The target was an ASCH domain-containing protein from the Patescibacteria group: MGKNTTLKFRAVNRDIFEAIKNGSKKIETRAATKKFKNIRAGDRIVLVCGKQRFENVVKAVRHFKTIKAMLKKYKIRQVNPWVSTEQELRQVYWNFPNYKEKIKKYGIIAFELK

The starting design was a 63-residue minibinder: MSKEKEERLARRVIDIINKNIKSAANIVESNKGASKKEILYKQYLIIKYYFGRIVSVTKRLSS

Co-folded model of the target and the binder:
Amino acid sequence: MGKNTTLKFRAVNRDIFEAIKNGSKKIETRAATKKFKNIRAGDRIVLVCGKQRFENVVKAVRHFKTIKAMLKKYKIRQVNPWVSTEQELRQVYWNFPNYKEKIKKYGIIAFELK
Amino acid sequence: MSKEKEERLARRVIDIINKNIKSAANIVESNKGASKKEILYKQYLIIKYYFGRIVSVTKRLSS
Repeated sequence: MGKNTTLKFRAVNRDIFEAIKNGSKKIETRAATKKFKNIRAGDRIVLVCGKQRFENVVKAVRHFKTIKAMLKKYKIRQVNPWVSTEQELRQVYWNFPNYKEKIKKYGIIAFELK
Repeated sequence: MSKEKEERLARRVIDIINKNIKSAANIVESNKGASKKEILYKQYLIIKYYFGRIVSVTKRLSS
């Protein structure tokens, strides 16, 4: 059942990596491109930032067509502890390259981590 | 905290500031048809996000 996928974090995002490692951030999201569509509950993922790495097990995977739909399931702070409104979260996503288009085309995949 | 750790954390703050500047510039480029008020509001939202991250990192400098 398990599949290994690596999630790499740039050095500027080490604070985000550390929040996942210490358990304060349990929902990780990506635009639902081909790379992420085959990840299932029970899969192992490797999170990497520089020399640090750790494994986590995917507890659940959920696919949403829109940010609004995702926020009916999860509280905003569960998805991103540094934002408080849907507009803030949307702007954070839309500042990643092509994420507005990718989310519109593919939706968002959310990984619940242990 | 050692002087080396303090310097590393300060570098992280600088990197986040630079990311914020790039993001604010990208908002201008991505919204060329939008009103000045809309662009400024989007910049405010992204600045607020990165400021929160900077505050979290800088709290470690006082420990």

Two binder helices covered the site. On one side lay the target's Arg10, Val12 and neighbours through Glu18; on the other lay its Trp82 loop and the helix bearing Gln87, Glu88, Gln91, Val92 and Asn95. All structures and outcomes here were computed rather than measured.

Round 1 tried K19E in the first helix, where the binder's lysine sat near the target's similarly charged Arg10. Introduced into the binder, it improved predicted affinity and gave the new running best. Glu19 formed a salt bridge with Arg10 and rested against target Val12, so the gain probably came from turning repulsion into attraction.

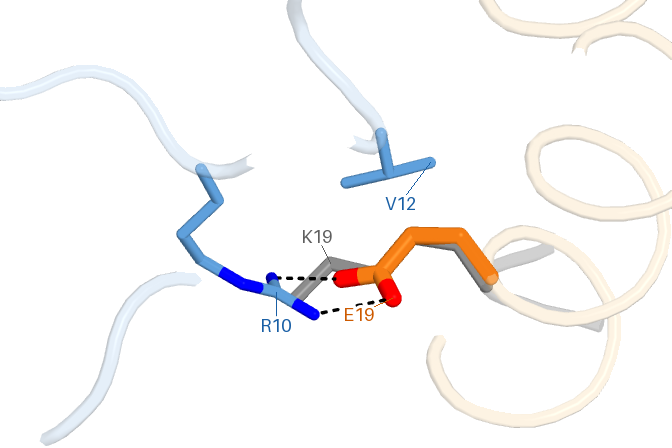
K19E beside target Arg10 and Val12, with the old side chain gray, the new one orange and target residues blue. Only one of the repeated predictions is pictured each time, with dashes for its possible hydrogen bonds; the text follows the consensus of the predictions, so the two can differ.

Round 2 made N26F, replacing a first-helix asparagine that only grazed target Asn95. The effect on predicted binding was neutral, and the change was not kept. The ring lay against Asn95, but that contact alone apparently added little.

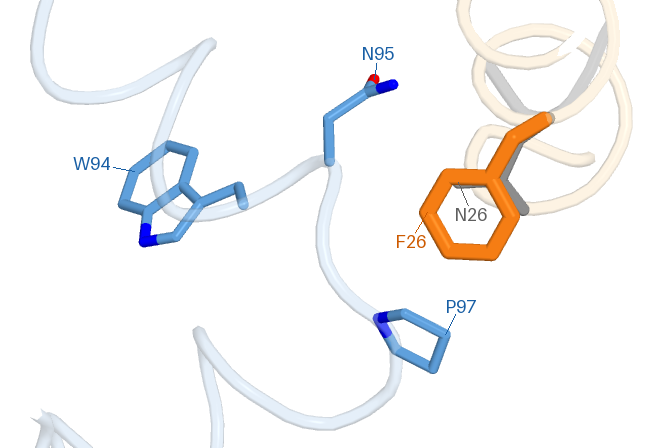
N26F near target Trp94, Asn95 and Pro97.

Round 3 combined I14N/I16L/N26F/I47T. Binder Ile16 had brushed target Val12 and Asp15, and Asn26 had brushed Asn95; Ile14 and Ile47 had no lasting partners. When these went into the binder, predicted affinity rose, and all four were carried forward. Leu16 settled against Val12 and Phe26 against Asn95. Binder Ser23 regained a backbone hydrogen bond to Asn95, while Ser56 lost its bond to target Trp82. Better hydrophobic packing may have helped, though no single change could be credited.

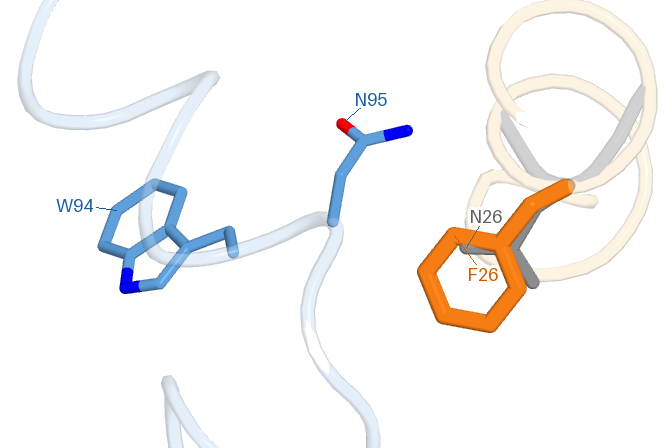
N26F beside target Trp94 and Asn95.

Round 4 tested D15W/R53I. Binder Asp15 leaned on target Val12. From the second helix, Arg53 hydrogen-bonded to the target's Val12 backbone and Asn13, paired with its Asp15, and lay against its Ile16 and Trp82. I'd call this pair a heavy loser for predicted binding. No reliable bound arrangement emerged. Isoleucine cannot supply arginine's polar network, a likely cause, although the bulky tryptophan may have contributed.

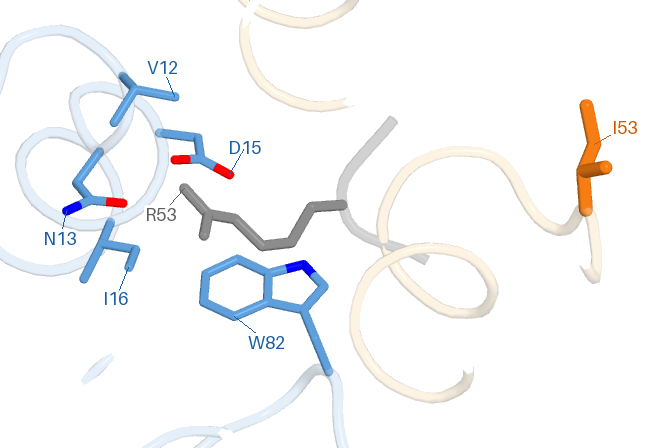
R53I overlaid on the earlier pose, with target Val12, Asn13, Asp15, Ile16 and Trp82.

Round 5 applied R12I/E19H/K48V/R60D to binder residues that formed salt bridges with target Glu18, Arg10, Glu88 and Glu18, respectively. Together they severely compromised predicted affinity, and the binder could not be placed with confidence. Removing so many charge pairs, while putting an acid near Glu18, probably spoiled the electrostatic match.

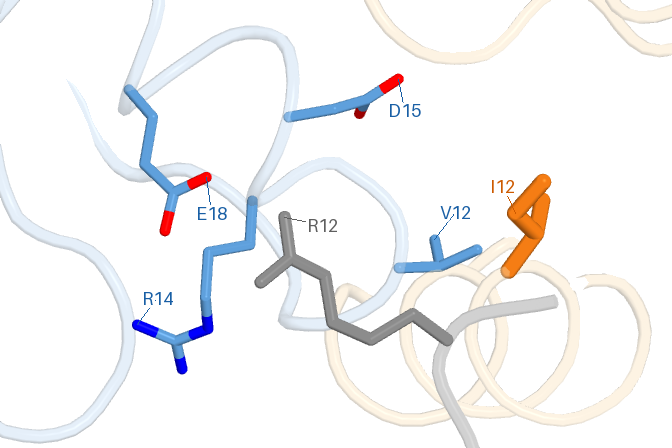
R12I overlaid on the earlier pose, with target Val12, Arg14, Asp15 and Glu18.

Round 6 made Y49R in the second helix, where the tyrosine nestled against target Trp82, Val83 and Val92. The effect on modelled binding was strongly negative, leaving no dependable complex to inspect. That largely hydrophobic patch probably could not repay the cost of stripping water from a long, charged side chain.

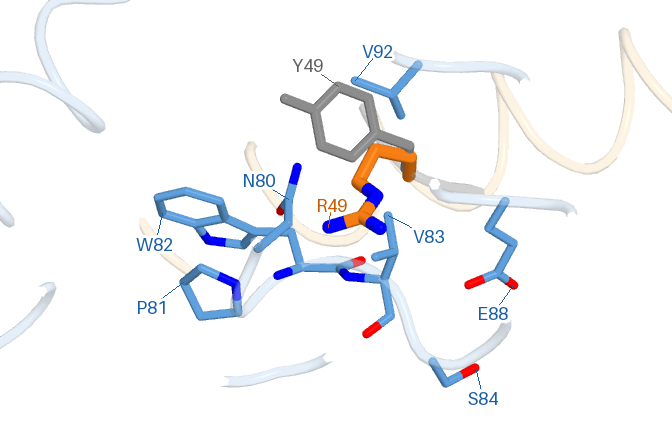
Y49R superimposed on the earlier pose, near target Trp82, Val83, Glu88 and Val92.

Round 7 brought in E19Q/F26V/I46K/R53P. Binder Glu19 paired with target Arg10, Phe26 touched Asn95, Ile46 sat against Gln91, Val92 and Asn95, and Arg53 held its network around target Asp15. With these in the binder, predicted affinity fell steeply, and its position became uncertain. A helix-disrupting proline and a charge beside Val92 were both plausible causes.

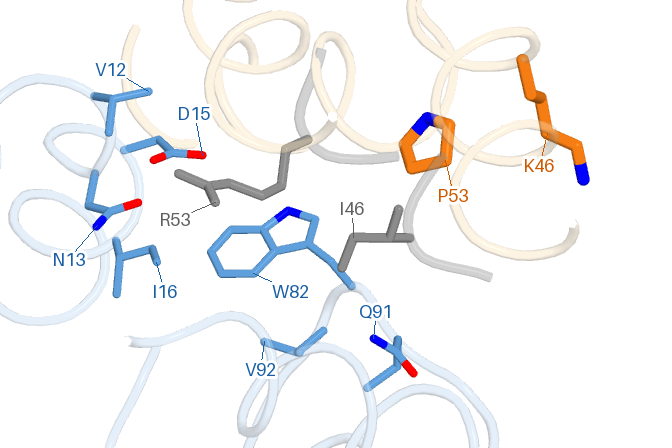
R53P and I46K overlaid on the earlier pose, near target Asp15, Trp82, Gln91 and Val92.

Round 8 tried Y41H at a second-helix tyrosine that hydrogen-bonded to target Gln87. I'd call it neutral for predicted binding, so the round 3 design remained the running best. Histidine also bonded to Gln87, suggesting that a smaller polar ring could do the same job.

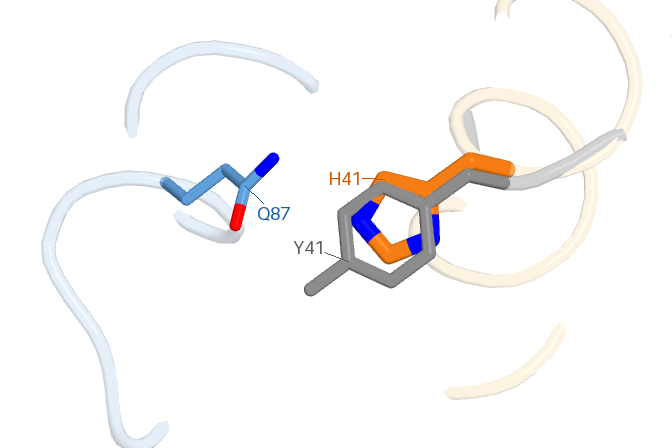
Y41H beside target Gln87.

Round 9 paired F26S/I46N, replacing the binder's ring on target Asn95 and its isoleucine against Gln91, Val92 and Asn95. Once introduced, they left predicted affinity conserved and were not retained. Ser26 made no steady contact, and the binder's Ser23 bond and Lys42 packing disappeared. Asn46, however, hydrogen-bonded to Asn95 and binder Tyr41 settled against target Gln87, perhaps compensating.

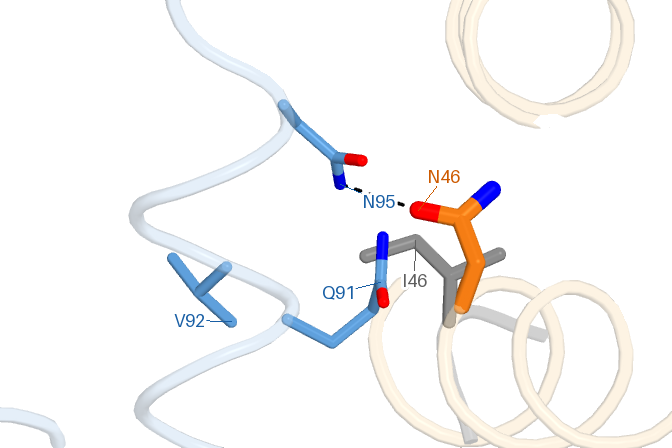
I46N with target Gln91, Val92 and Asn95.

Round 10 tested F26Q/S62L, changing the same ring on target Asn95 and a serine near the binder's end that had no regular partner. Their effect on computed binding was neutral, and the running best stood. Gln26 only skimmed Asn95 and Leu62 found no partner, again suggesting that the ring was dispensable.

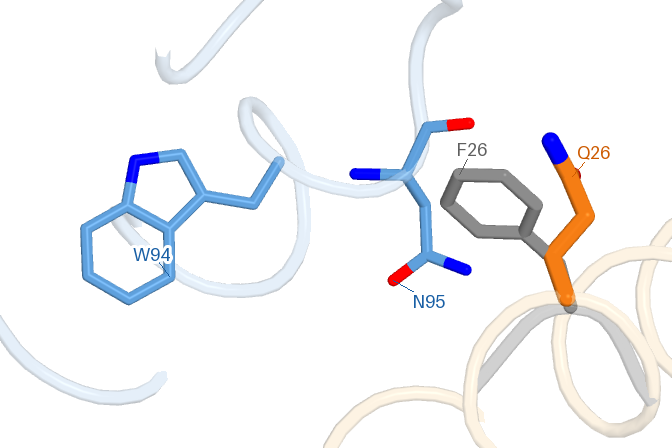
F26Q beside target Trp94 and Asn95.

Round 11 combined E19F/F26Y/K42S/G52S. In that order, the old residues paired with target Arg10, rested on Asn95, rested on Gln91 and grazed Trp82. When the set went in, predicted affinity held, without displacing the running best. Phe19 lay against target Arg10 and Val12, Tyr26 stayed on Asn95, and Ser42 and Ser52 hydrogen-bonded to Gln91 and the Trp82 backbone, respectively. These contacts may have offset losing the salt bridge and binder Tyr41's hydrogen bond.

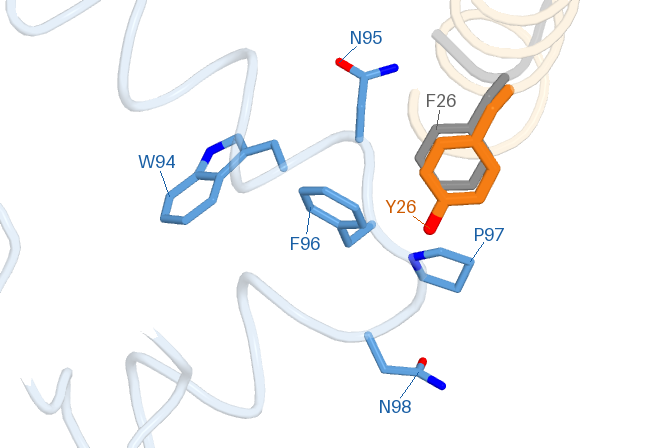
F26Y alongside target Trp94 through Asn98.

Round 12 made L16Y, enlarging the binder leucine that rested on target Val12. I'd call this a loser for predicted binding. Tyr16 kept that contact and added a hydrogen bond to target Asp15, but binder Arg53 came away from target Ile16, and Tyr41 lost its bond to target Gln87. The larger ring may have disturbed its neighbours more than its new bond was worth.

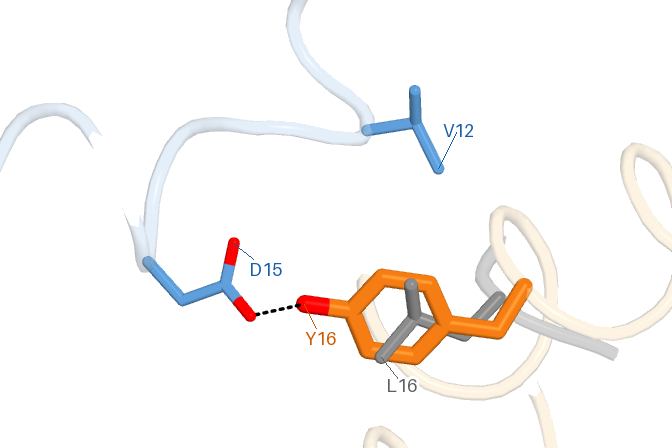
L16Y with target Val12 and Asp15.

Round 13 applied K5R/I27V/V57T/R60S. Binder Lys5 had no steady partner, Ile27 touched target Gln91, Val57 touched target Asp15, and Arg60 paired with target Glu18. Introduced together, they conserved predicted affinity and were set aside. Val27 and Thr57 made only glancing contacts, and Arg5 and Ser60 no lasting ones, while binder Ser56 regained its bond to target Trp82. The Arg60 salt bridge thus appeared expendable in this setting.

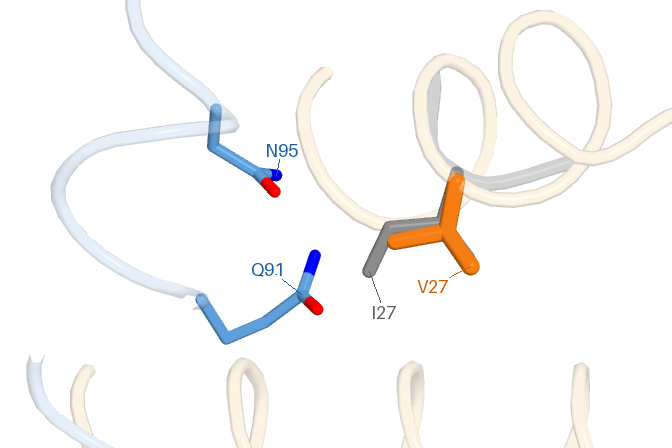
I27V near target Gln91 and Asn95.

Round 14 tried R8E/F26Y in the first helix, where Arg8 made no lasting target contact and Phe26 lay on target Asn95. The effect on predicted binding was positive, and this became the running best. Tyr26 still lay on Asn95, Glu8 had no partner, and binder Leu45 lost contact with target Glu88. The contacts did not explain the gain.

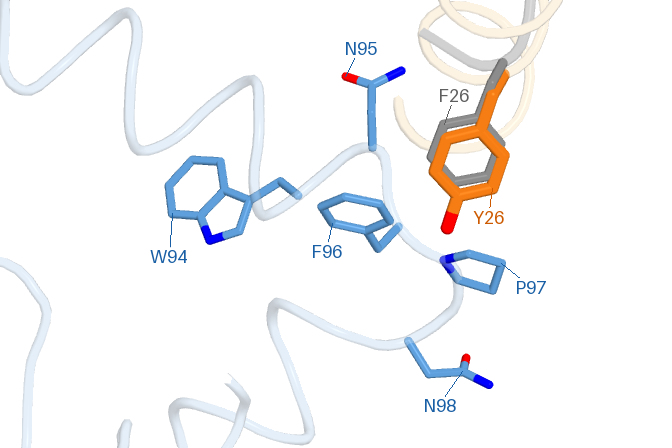
F26Y with target Trp94, Asn95, Phe96, Pro97 and Asn98.

Round 15 tested D15M/E19D/Y26W/R60K, at binder residues that met target Val12, Arg10, Asn95 and Glu18, respectively. With these in place, predicted affinity held, and none was kept. Met15 covered target Ala11 and Val12, Asp19 preserved the Arg10 salt bridge, and Trp26 hydrogen-bonded to the backbone of target Trp94. Lys60 did not pair with Glu18, so gains and losses may have cancelled.

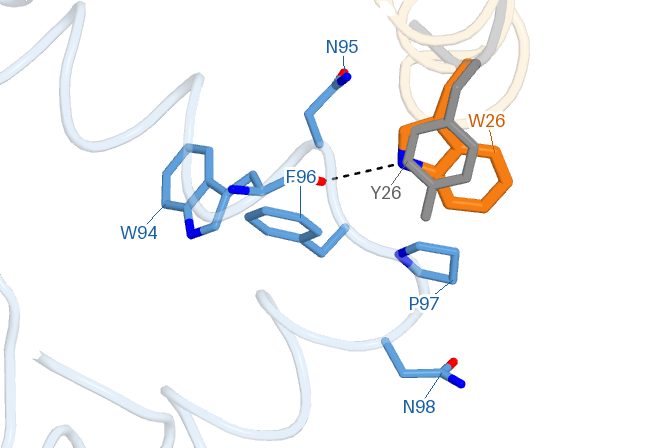
Y26W alongside target Trp94 through Asn98.

Round 16 made L16D at the binder leucine against target Val12. I'd call it a loser for predicted binding by a wide margin. Asp16 scarcely reached Val12, binder Asp15 slipped off that valine, and Arg53 lost its hold on target Asp15 and Ile16. Binder Arg12 and Arg60 paired with target Asp15 instead. As with tyrosine, the result suggested that this position suited a moderately sized hydrophobic side chain.

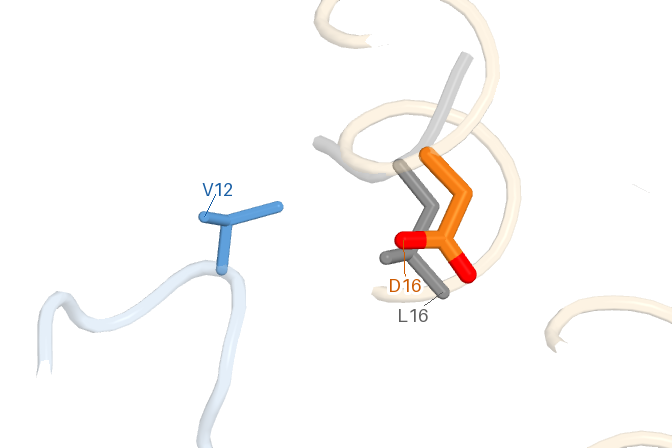
L16D beside target Val12.

Round 17 combined D15L/L16M/Y49K/G52M. Binder Asp15 and Leu16 both touched target Val12, Tyr49 covered the target's Trp82 patch, and Gly52 brushed Trp82 itself. Introduced into the binder, they greatly compromised predicted affinity. The binder shifted, and of the new residues only Lys49 kept a steady contact, with Trp82. Hydrogen bonds to target Gln87 and Asn95 also vanished. Charge at position 49 or bulk at 52 could have driven the move.

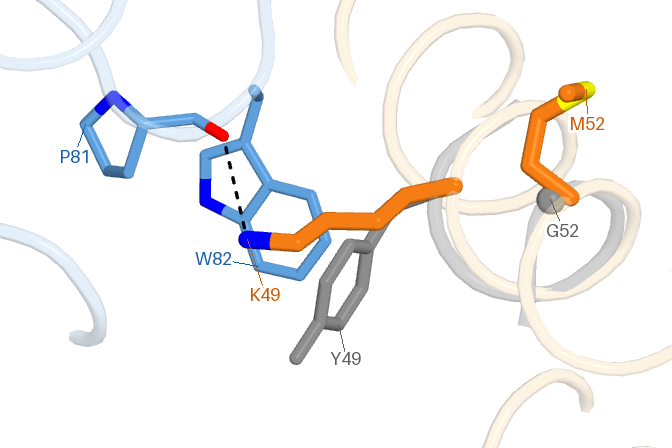
Y49K and G52M near target Pro81 and Trp82, with the old binder overlaid on the new pose.

Round 18 applied K42R/L45A/I46Y/Y49P along the second helix. The first three old residues all touched target Gln91, while Tyr49 met Trp82, Val83 and Val92. The effect on expected binding was sharply negative, and no trustworthy complex was obtained. Proline may have distorted the helix just as the other changes reshaped its contact face.

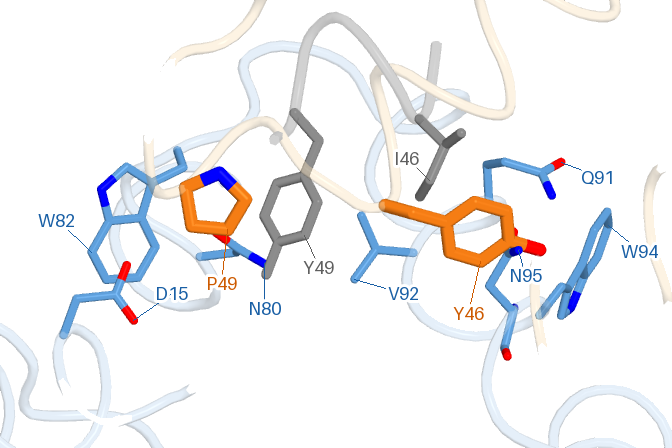
I46Y and Y49P superimposed on the earlier pose, near target Trp82, Gln91, Val92 and Asn95.

Round 19 paired K48N/Y49N, replacing the binder's salt bridge to target Glu88 and its ring on the Trp82 patch. When both went in, predicted affinity held, and the running best was unchanged. Asn48 hydrogen-bonded to Glu88, while Asn49 bonded to target Asn80 and still touched Val83 and Val92. A compact, uncharged residue could apparently stand in for the ring, at least beside Asn48.

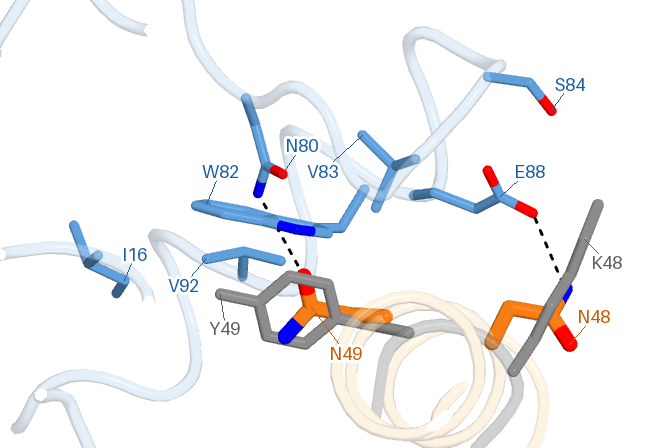
Y49N and K48N near target Asn80, Trp82, Val83, Glu88 and Val92.

The best design overall came from round 14, carried R8E/I14N/I16L/K19E/N26Y/I47T, and ranked far above the start in predicted binding, with a confidently modelled interface: MSKEKEEELARRVNDLINENIKSAAYIVESNKGASKKEILYKQYLITKYYFGRIVSVTKRLSS

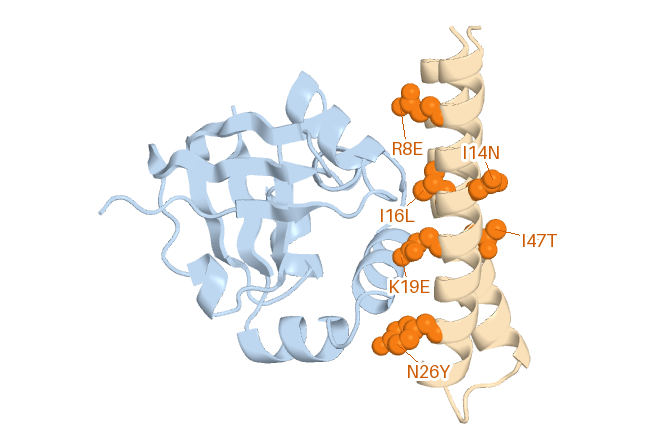
The final complex, with the target pale blue, the binder pale orange and side chains that differ from the start as orange spheres.

On the binder's first helix, the predictions favored an acid at position 19 facing target Arg10, and leucine at 16 against target Val12. Position 26 accepted many side chains, although the best design carried tyrosine. On the second helix, they favored keeping Arg53, which linked both sides of the site but was never changed alone, and an uncharged residue at 49 against target Val83 and Val92. Binder positions 41, 42, 46 and 48 tolerated polar replacements that made hydrogen bonds, mostly tested alongside other changes.

The predictions argued against lysine at binder position 19, aspartate or tyrosine at 16, and positive charge at 49. With less certainty about the individual causes, they also disfavored proline within the second helix and the removal of several salt bridges at once.